# Shaping a nanobody interface against an HTH cro/C1-type protein

The starting design is a 119-residue nanobody, and its target is an HTH cro/C1-type domain-containing protein from Alphaproteobacteria.

Target sequence: MQNKSKSQTTTNPDWLHNSHAGELLLSEFMEPLGMDAAALAKALGVSARQIQAVIDGDADMDADLDLRLARYFRMSEGFFLGLQLDYELLEAKRVLNGELDRIVPRAA

Starting nanobody: QLQLVESGGGLVQPGGSLRLSCEASGFSISGYYVGWYRQAPGKQRELVAFITILGRAMYADSVKGRFTISRDNAKNTVYLQMNSLRPEDTAIYYCAAHGLIGGTWVSYWGKGTPVTVSS

Structure prediction before any mutation:
């Protein structure tokens, strides 16, 4: 039998899947400015559903959204995509559980 | 118990340099995203530099080319090297660490270190 919610690694009691990019977008860019998903979506020219899905971890950050966010918040392009990349690499390393040590780096 | 402590702020003339330090106590900084933020009087706090867990550095347009963020996990510290400082860089500088603890997204903030750039 699975855990009580069948959801693994939930970040809050609403069973939302966590996304590093979505969490940082909400906590460090939106909340300090008092912005909700609708306000950000209007500013970016995208749907509020897309913004909410990224915040909730239900959709991935993509290049189109990264570029809109970088323009709006005046940050380096690739920042939010980089957060998603970091998450994917860190999670893959956790699942691999040391298996990479069996691969010998090619001699230079 | 868990805290971040900024240091290295002060008064500096335009064109000068400062290195800010953000040292973590009670937890390992290596598992966290870390940002340097600043807040000038009467303005909203803004992110100026950010470093990911894997070492990817990002900058606000206003500081790119002048500021460098780095981490030294062995010293449990993240740095902000600030060069070519301008009066507009005057602010209280905060560091913050962001990450998952027990499946919960959390943020820890330092108390801030003031930086004044004036002739």
């Amino acid at each position: 039998m699975q855990n009580k919610s069948k959801s693994q690694t939930t970040t809050n009691p609403d069973w939302l899947h966590n996304s590093h990019a979505g969490e940082l977008l909400l906590s460090e860019f939106m909340e300090p400015l008092g912005m909700d998903a609708a306000a950000l979506a209007k500013a970016l020219g995208v749907s509020a559903r897309q913004i909410q899905a990224v915040i909730d971890g239900d959709a991935d950050m993509d290049a189109d959204l990264d570029l809109r966010l970088a323009r709006y918040f005046r940050m380096s392009e690739g920042f939010f995509l980089g957060l998603q990349l970091d998450y994917e690499l860190l999670e893959a390393k956790r699942v691999l559980n040391g298996e990479l040590d069996r691969i010998v780096p090619r001699a230079a | 118990q868990l805290q971040l402590v900024e240091s290295g702020g002060g008064l500096v003339q335009p064109g000068g340099s400062l290195r800010l330090s953000c040292e973590a106590s009670g937890f390992s900084i290596s598992g966290y995203y870390v940002g340097w933020y600043r807040q000038a009087p009467g303005k909203q706090r803004e992110l100026v530099a950010f470093i990911t867990i894997l070492g990817r550095a990002m900058y606000a347009d206003s500081v790119k080319g002048r500021f460098t963020i780095s981490r030294d996990n062995a010293k449990n510290t993240v740095y902000l090297q600030m060069n070519s400082l301008r009066p507009e860089d005057t602010a209280i500088y905060y560091c913050a660490a962001h990450g998952l603890i027990g499946g919960t997204w959390v943020s820890y903030w330092g108390k801030g270190t003031p930086v004044t750039v004036s002739s």

Residues are numbered sequentially along each chain, without an antibody scheme. All structures and changes in binding here are computed, and none has been checked by experiment.

The binder's CDR2 lies along the target helix carrying Phe79, Asp86 and Leu90. CDR1 and CDR3 meet around target His20, while framework residues reach target Glu28, Phe29, Leu33 and Met75. Each mutant is built from and compared with the working design, the best so far, which at first is this starting nanobody.

## CDR3 and the edge of CDR2

The first mutation, p.Thr104Gln, replaces a CDR3 threonine that has no steady contact with the target. Judged against the working design, the mutant's predicted hold is neither firmer nor looser. Glutamine finds no lasting partner either, and threonine stays.

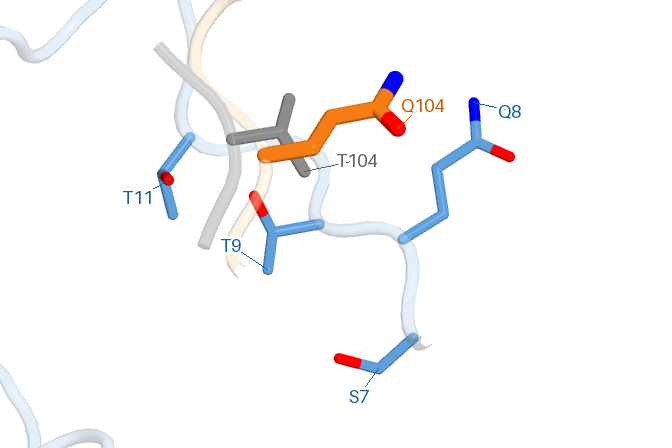
The p.Thr104Gln site, with the old side chain in gray, the new one in orange, and target Ser7, Gln8, Thr9 and Thr11 in blue. Only one of the repeated predictions is pictured each time, with dashes for its possible hydrogen bonds; some don't hold up in repeat predictions, and the text doesn't count them.

Next door, p.Trp105Lys replaces a ring that rests against target His20, Glu23 and Leu24. Predicted engagement of the target wanes. Lysine forms a salt bridge with target Glu23, but the pose shifts and binder Tyr33 loses target His20. A charge pair apparently cannot make up for the broad packing surface of tryptophan.

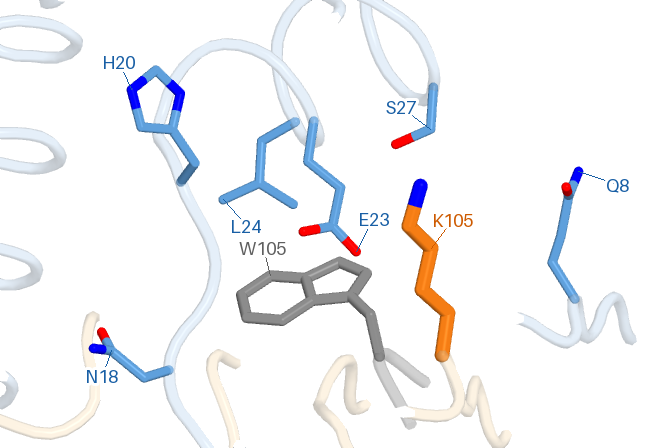
Mutation p.Trp105Lys beside target His20, Glu23, Leu24 and Ser27.

In CDR2, p.Tyr59Phe removes the hydroxyl from a residue whose backbone hydrogen-bonds to target Ser76. The mutant is predicted to perform on par with the working design and is not adopted. The bonds survive a shift in pose, consistent with their needing only the binder's main chain.

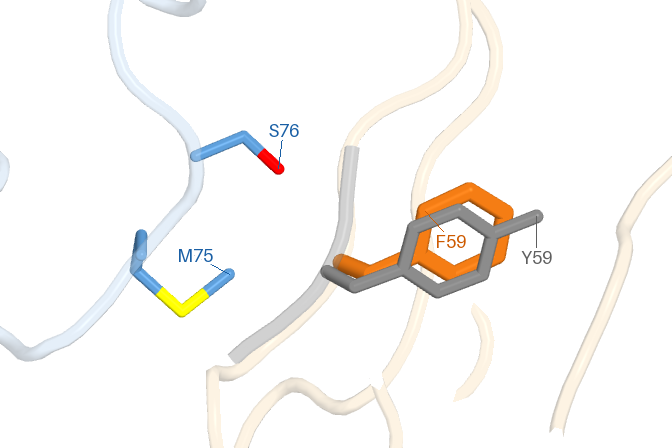
Mutation p.Tyr59Phe beside target Met75 and Ser76.

With p.Trp105Tyr, a smaller aromatic replaces the tryptophan lying over target His20, Glu23 and Leu24. The computed verdict: worse. Tyrosine instead touches and hydrogen-bonds to target Ser27, and in the altered pose CDR1 trades target His20 for His17 and Asn18. Aromatic character alone seems insufficient, and the binder keeps Trp105.

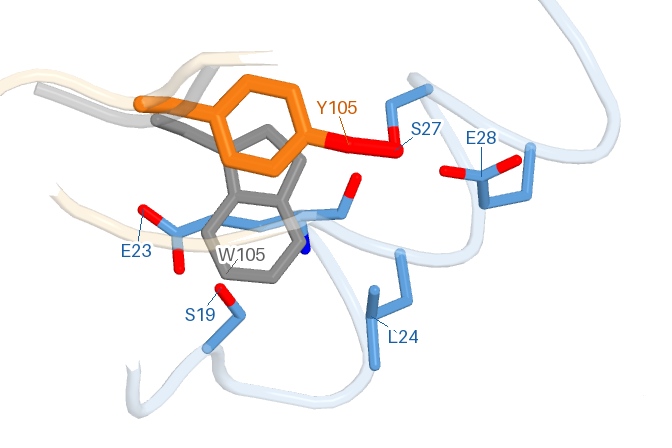
Mutation p.Trp105Tyr, with the old binder laid onto the new pose, near target Glu23, Leu24 and Ser27.

## The CDR2 tip and CDR1

Binder Leu54 nestles against target Asp86, Leu89 and Leu90, and its backbone hydrogen-bonds to that aspartate. The next mutation is p.Leu54Tyr, which modelling suggests hinders recognition. Tyrosine gains a hydrogen bond to target Lys93 but gives up the backbone bond and the contact with target Leu90. The longer, flat side chain probably fits this leucine patch less snugly.

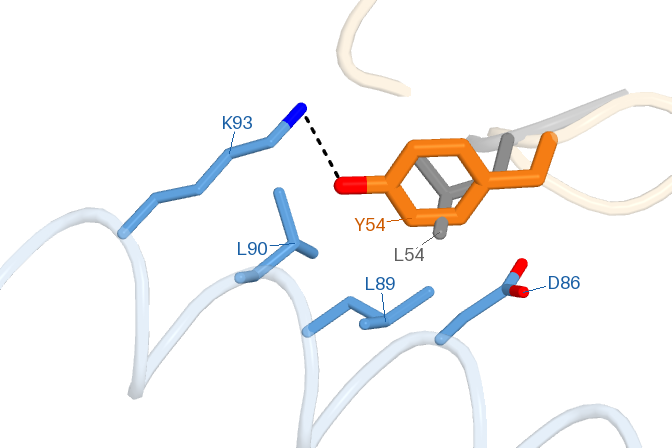
Mutation p.Leu54Tyr among target Asp86, Leu89, Leu90 and Lys93.

At the same position, p.Leu54Lys puts a charge where leucine meets the target's leucines. The predicted hold is far looser, and no reliable pose emerges. Plausibly, lysine is costly to bury on a hydrophobic patch, especially near target Lys93. The binder retains Leu54.

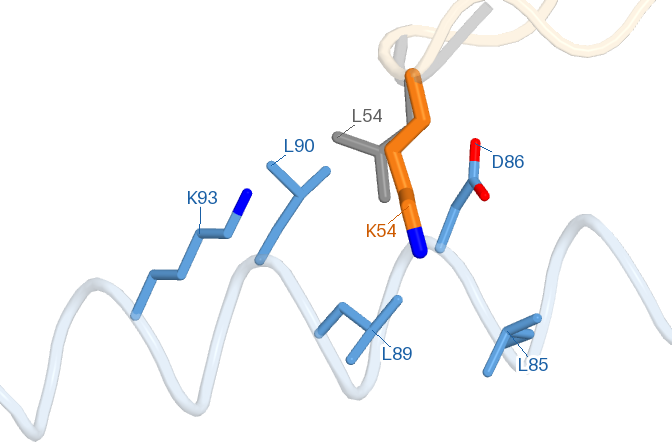
Mutation p.Leu54Lys, laid onto the earlier design's pose, near target Asp86, Leu89, Leu90 and Lys93.

In CDR1, p.Tyr33Thr shortens a residue that hydrogen-bonds to target His20 and touches target His20, Leu83 and Asp86. Computed engagement falls sharply, and the mutant is dropped. It cannot be placed with confidence, so its contacts are unknown. In this working design, the pose may depend on the ring's reach.

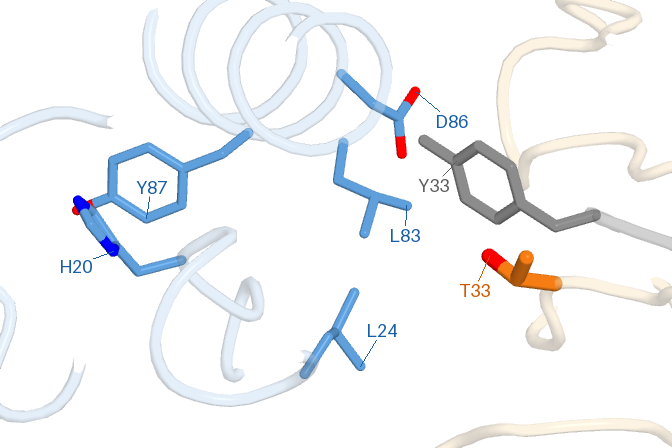
Mutation p.Tyr33Thr with target His20, Leu24, Leu83 and Asp86.

The next mutant combines p.Tyr33Phe, p.Phe50Tyr and p.Leu100Ile. Binder Tyr33 and Leu100 both touch target His20, while binder Phe50 sits on target Leu24 and Phe79. The mutant is predicted to perform far worse than the working design, has no trustworthy pose, and is discarded. Moving hydroxyls in or out of a packed interface can be costly, but no single mutation can be blamed.

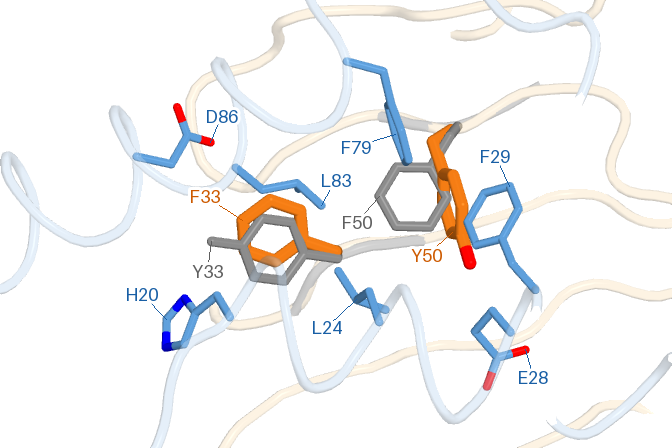
Mutations p.Tyr33Phe and p.Phe50Tyr, laid onto the earlier design's pose, near target His20, Leu24, Phe79 and Leu83.

## Along the Phe79 helix and beside it

Mutation p.Met58Leu changes a CDR2 methionine that lies against target Ser76, Gly78 and Phe79. The computed verdict: better, and this becomes the working design. Leucine keeps target Phe79 and reaches Gly82 and Leu83 on the same helix. As the pose shifts, binder Leu47, Phe50 and Arg56 gain target Phe79, Leu83 and Leu85, respectively, while some contacts go, including binder Tyr33's hydrogen bond to target His20. The branched side chain likely seats CDR2 better on this nonpolar face.

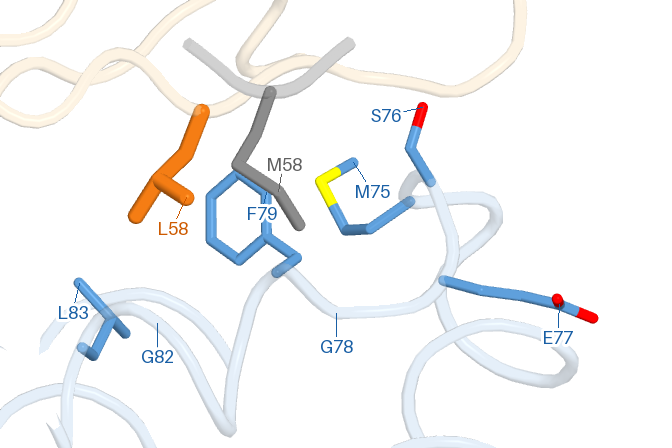
Mutation p.Met58Leu beside target Ser76, Gly78, Phe79, Gly82 and Leu83.

Nearby, p.Thr52Arg replaces a small residue that touches and hydrogen-bonds to target Asp86. Modelling suggests that it severely hinders recognition, and yields no dependable pose. Although arginine complements aspartate in charge, there is probably too little room for it, and threonine stays.

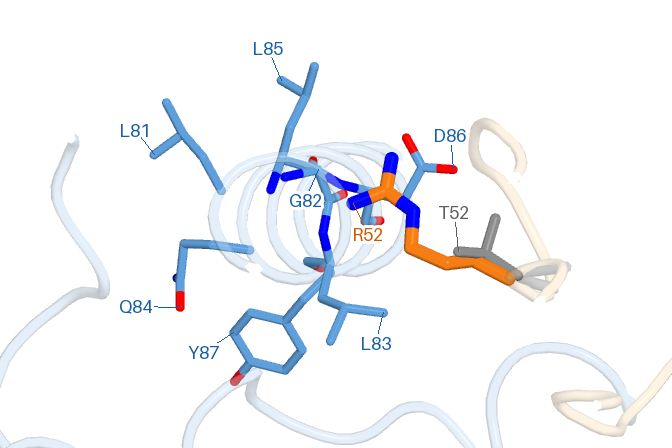
Mutation p.Thr52Arg, laid onto the earlier design's pose, near target Gly82, Leu83, Leu85 and Asp86.

Mutations p.Tyr33Asp, p.Gly99Ala and p.Ile101Pro arrive together. In the current pose, binder Tyr33 hydrogen-bonds to target Asn18 and the Ser19 backbone, and leans on target Ser19 and Leu24. Binder Gly99 grazes target His17 and Ser19, and binder Ile101 rests on that histidine.

The mutant's predicted hold is firmer, and all three mutations are carried forward. None of the new residues contacts the target steadily, although binder Trp105 gains a hydrogen bond to target Ser27, so the contacts explain little. Alanine and proline may stiffen CDR3, but credit cannot be assigned. The ring at binder position 33 appears dispensable in this setting.

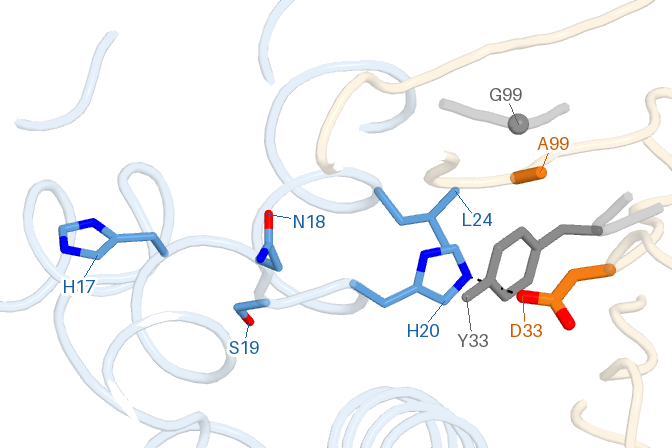
Mutations p.Tyr33Asp and p.Gly99Ala near target His17, Asn18, Ser19, His20 and Leu24.

With p.Leu58Met, methionine returns where leucine covers target Phe79, Gly82 and Leu83. Predicted engagement drops steeply, so leucine stays. Of those partners methionine holds only Phe79, and binder Lys64 loses target Ser76. This supports the idea that leucine fits the helix better.

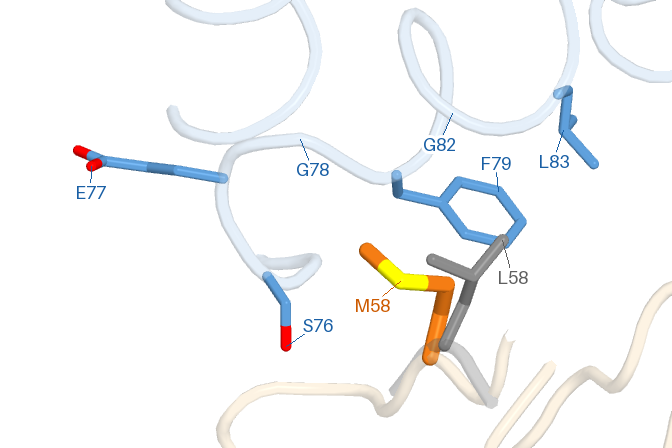
Mutation p.Leu58Met with target Ser76, Phe79, Gly82 and Leu83.

Mutation p.Tyr59Leu takes the ring from the residue whose backbone pairs with target Ser76. The mutant is predicted to perform worse than the working design and is set aside. The backbone bonds remain, but the pose moves and binder Lys64 parts from target Ser76. Since phenylalanine is tolerated in the starting design, a ring here may help position this edge of the binder.

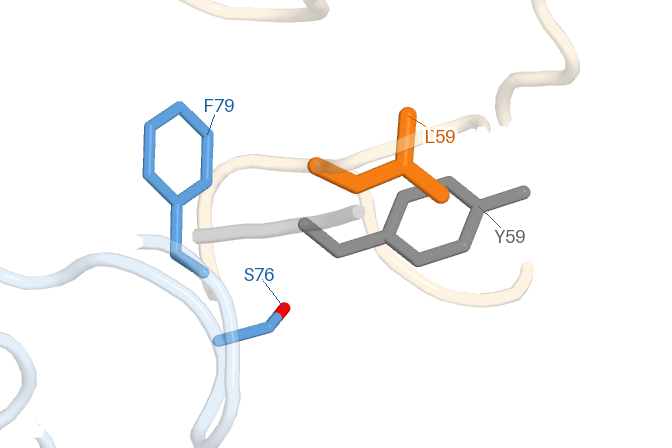
Mutation p.Tyr59Leu near target Ser76 and Phe79.

Binder Arg56 lies along target Gly82, Leu85 and Asp86, forming a salt bridge with the aspartate. Modelling suggests that p.Arg56Pro greatly hinders recognition, leaving no credible placement. Proline cannot form the salt bridge and may also distort the CDR2 backbone. Arginine is retained.

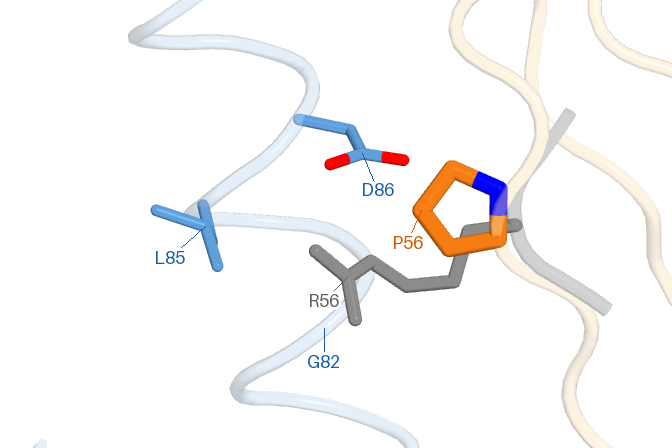
Mutation p.Arg56Pro, laid onto the earlier design's pose, beside target Gly82, Leu85 and Asp86.

## The Ser19 loop, the helix face and the rim

In CDR3, p.Leu100Ser replaces a leucine that presses against target Glu23. Modelling suggests that this enhances recognition, and serine joins the working design. Its backbone hydrogen-bonds to target His17 and Ser19, and its hydroxyl to target Ser19 and Glu23. A small polar residue seems to suit this polar stretch, approaching closely and offering a bonding group that leucine lacks.

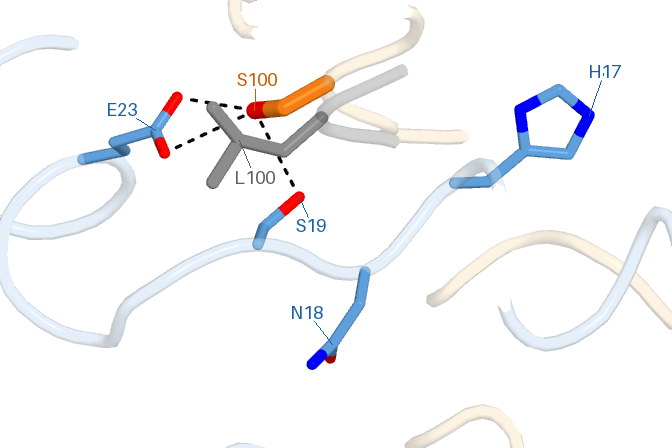
Mutation p.Leu100Ser, with the old binder laid onto the new pose, near target His17, Asn18, Ser19 and Glu23.

On this background, p.Leu58Met again replaces the leucine lying on target Phe79, Gly82 and Leu83. The predicted hold is looser, and leucine is kept. This time methionine reaches the same partners, so they alone do not explain the result. Binder Ser100 loses a hydrogen bond to target Ser19, hinting that fit on the helix affects distant contacts.

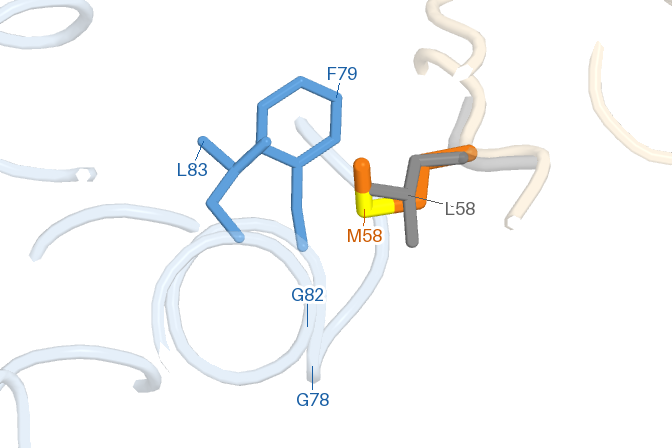
Mutation p.Leu58Met beside target Gly78, Phe79, Gly82 and Leu83.

In CDR1, p.Ser28Thr adds a methyl group to a residue with no stable target contact. Predicted engagement is essentially unchanged, and serine stays. The pose shifts, but threonine also lacks a steady partner, which probably explains the tolerance.

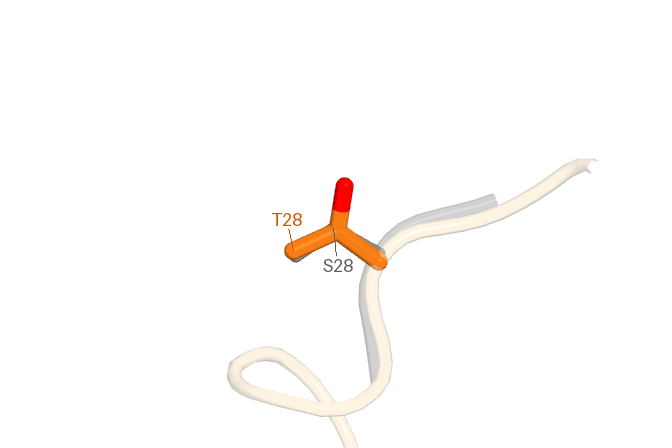
Mutation p.Ser28Thr, with no target residue close enough to be drawn.

Mutation p.Gly102Glu places an acid where a CDR3 glycine just brushes target Leu16. The mutant is predicted to perform on par with the working design and is not taken up. Glutamate makes no lasting contact and presumably faces solvent.

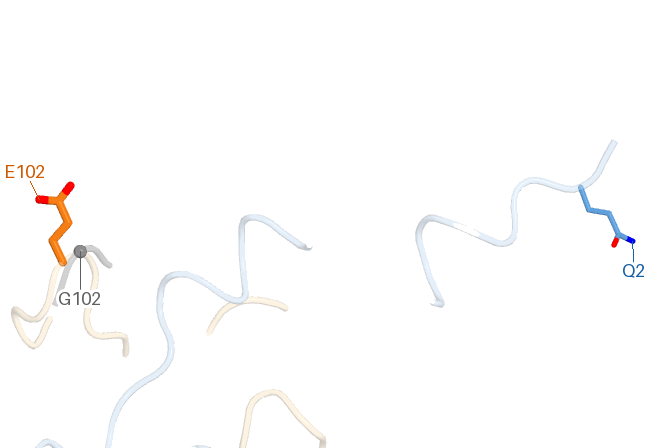
Mutation p.Gly102Glu with target Gln2.

## The interface as a whole

The best design overall carries p.Tyr33Asp, p.Met58Leu, p.Gly99Ala, p.Leu100Ser and p.Ile101Pro. It is predicted to bind far better than the starting nanobody, and its interface is modelled with confidence.

Final nanobody: QLQLVESGGGLVQPGGSLRLSCEASGFSISGYDVGWYRQAPGKQRELVAFITILGRALYADSVKGRFTISRDNAKNTVYLQMNSLRPEDTAIYYCAAHASPGGTWVSYWGKGTPVTVSS

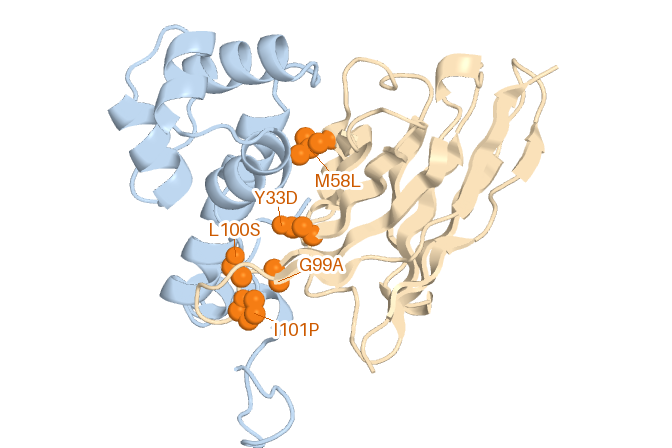
The final complex, with the target pale blue, the binder pale orange, and side chains that differ from the start as orange spheres.

The predictions favor a closely fitted CDR2 on the target's Phe79 helix. Binder positions 54 and 58 prefer leucine for its nonpolar patches, while a small Thr52 and a charged Arg56 in the binder engage target Asp86. Binder Leu47 and Phe50 add hydrophobic packing, though neither is tested alone. Binder position 59 bonds to target Ser76 through its backbone, yet fares best with an aromatic side chain.

In CDR3, the predictions favor tryptophan at 105, spread over target Glu23, Leu24 and their neighbours, and serine at 100 for the polar stretch around target Ser19. Binder Asp33, Ala99 and Pro101 are supported only as a set, and the changes tried at binder positions 28, 102 and 104 make little predicted difference.

The predictions argue against lysine or tyrosine at binder positions 54 and 105, arginine at 52, proline at 56, methionine at 58 and leucine at 59. They also caution against trimming binder Tyr33 while the pose still rests on it, since a residue's role can change as the interface around it changes.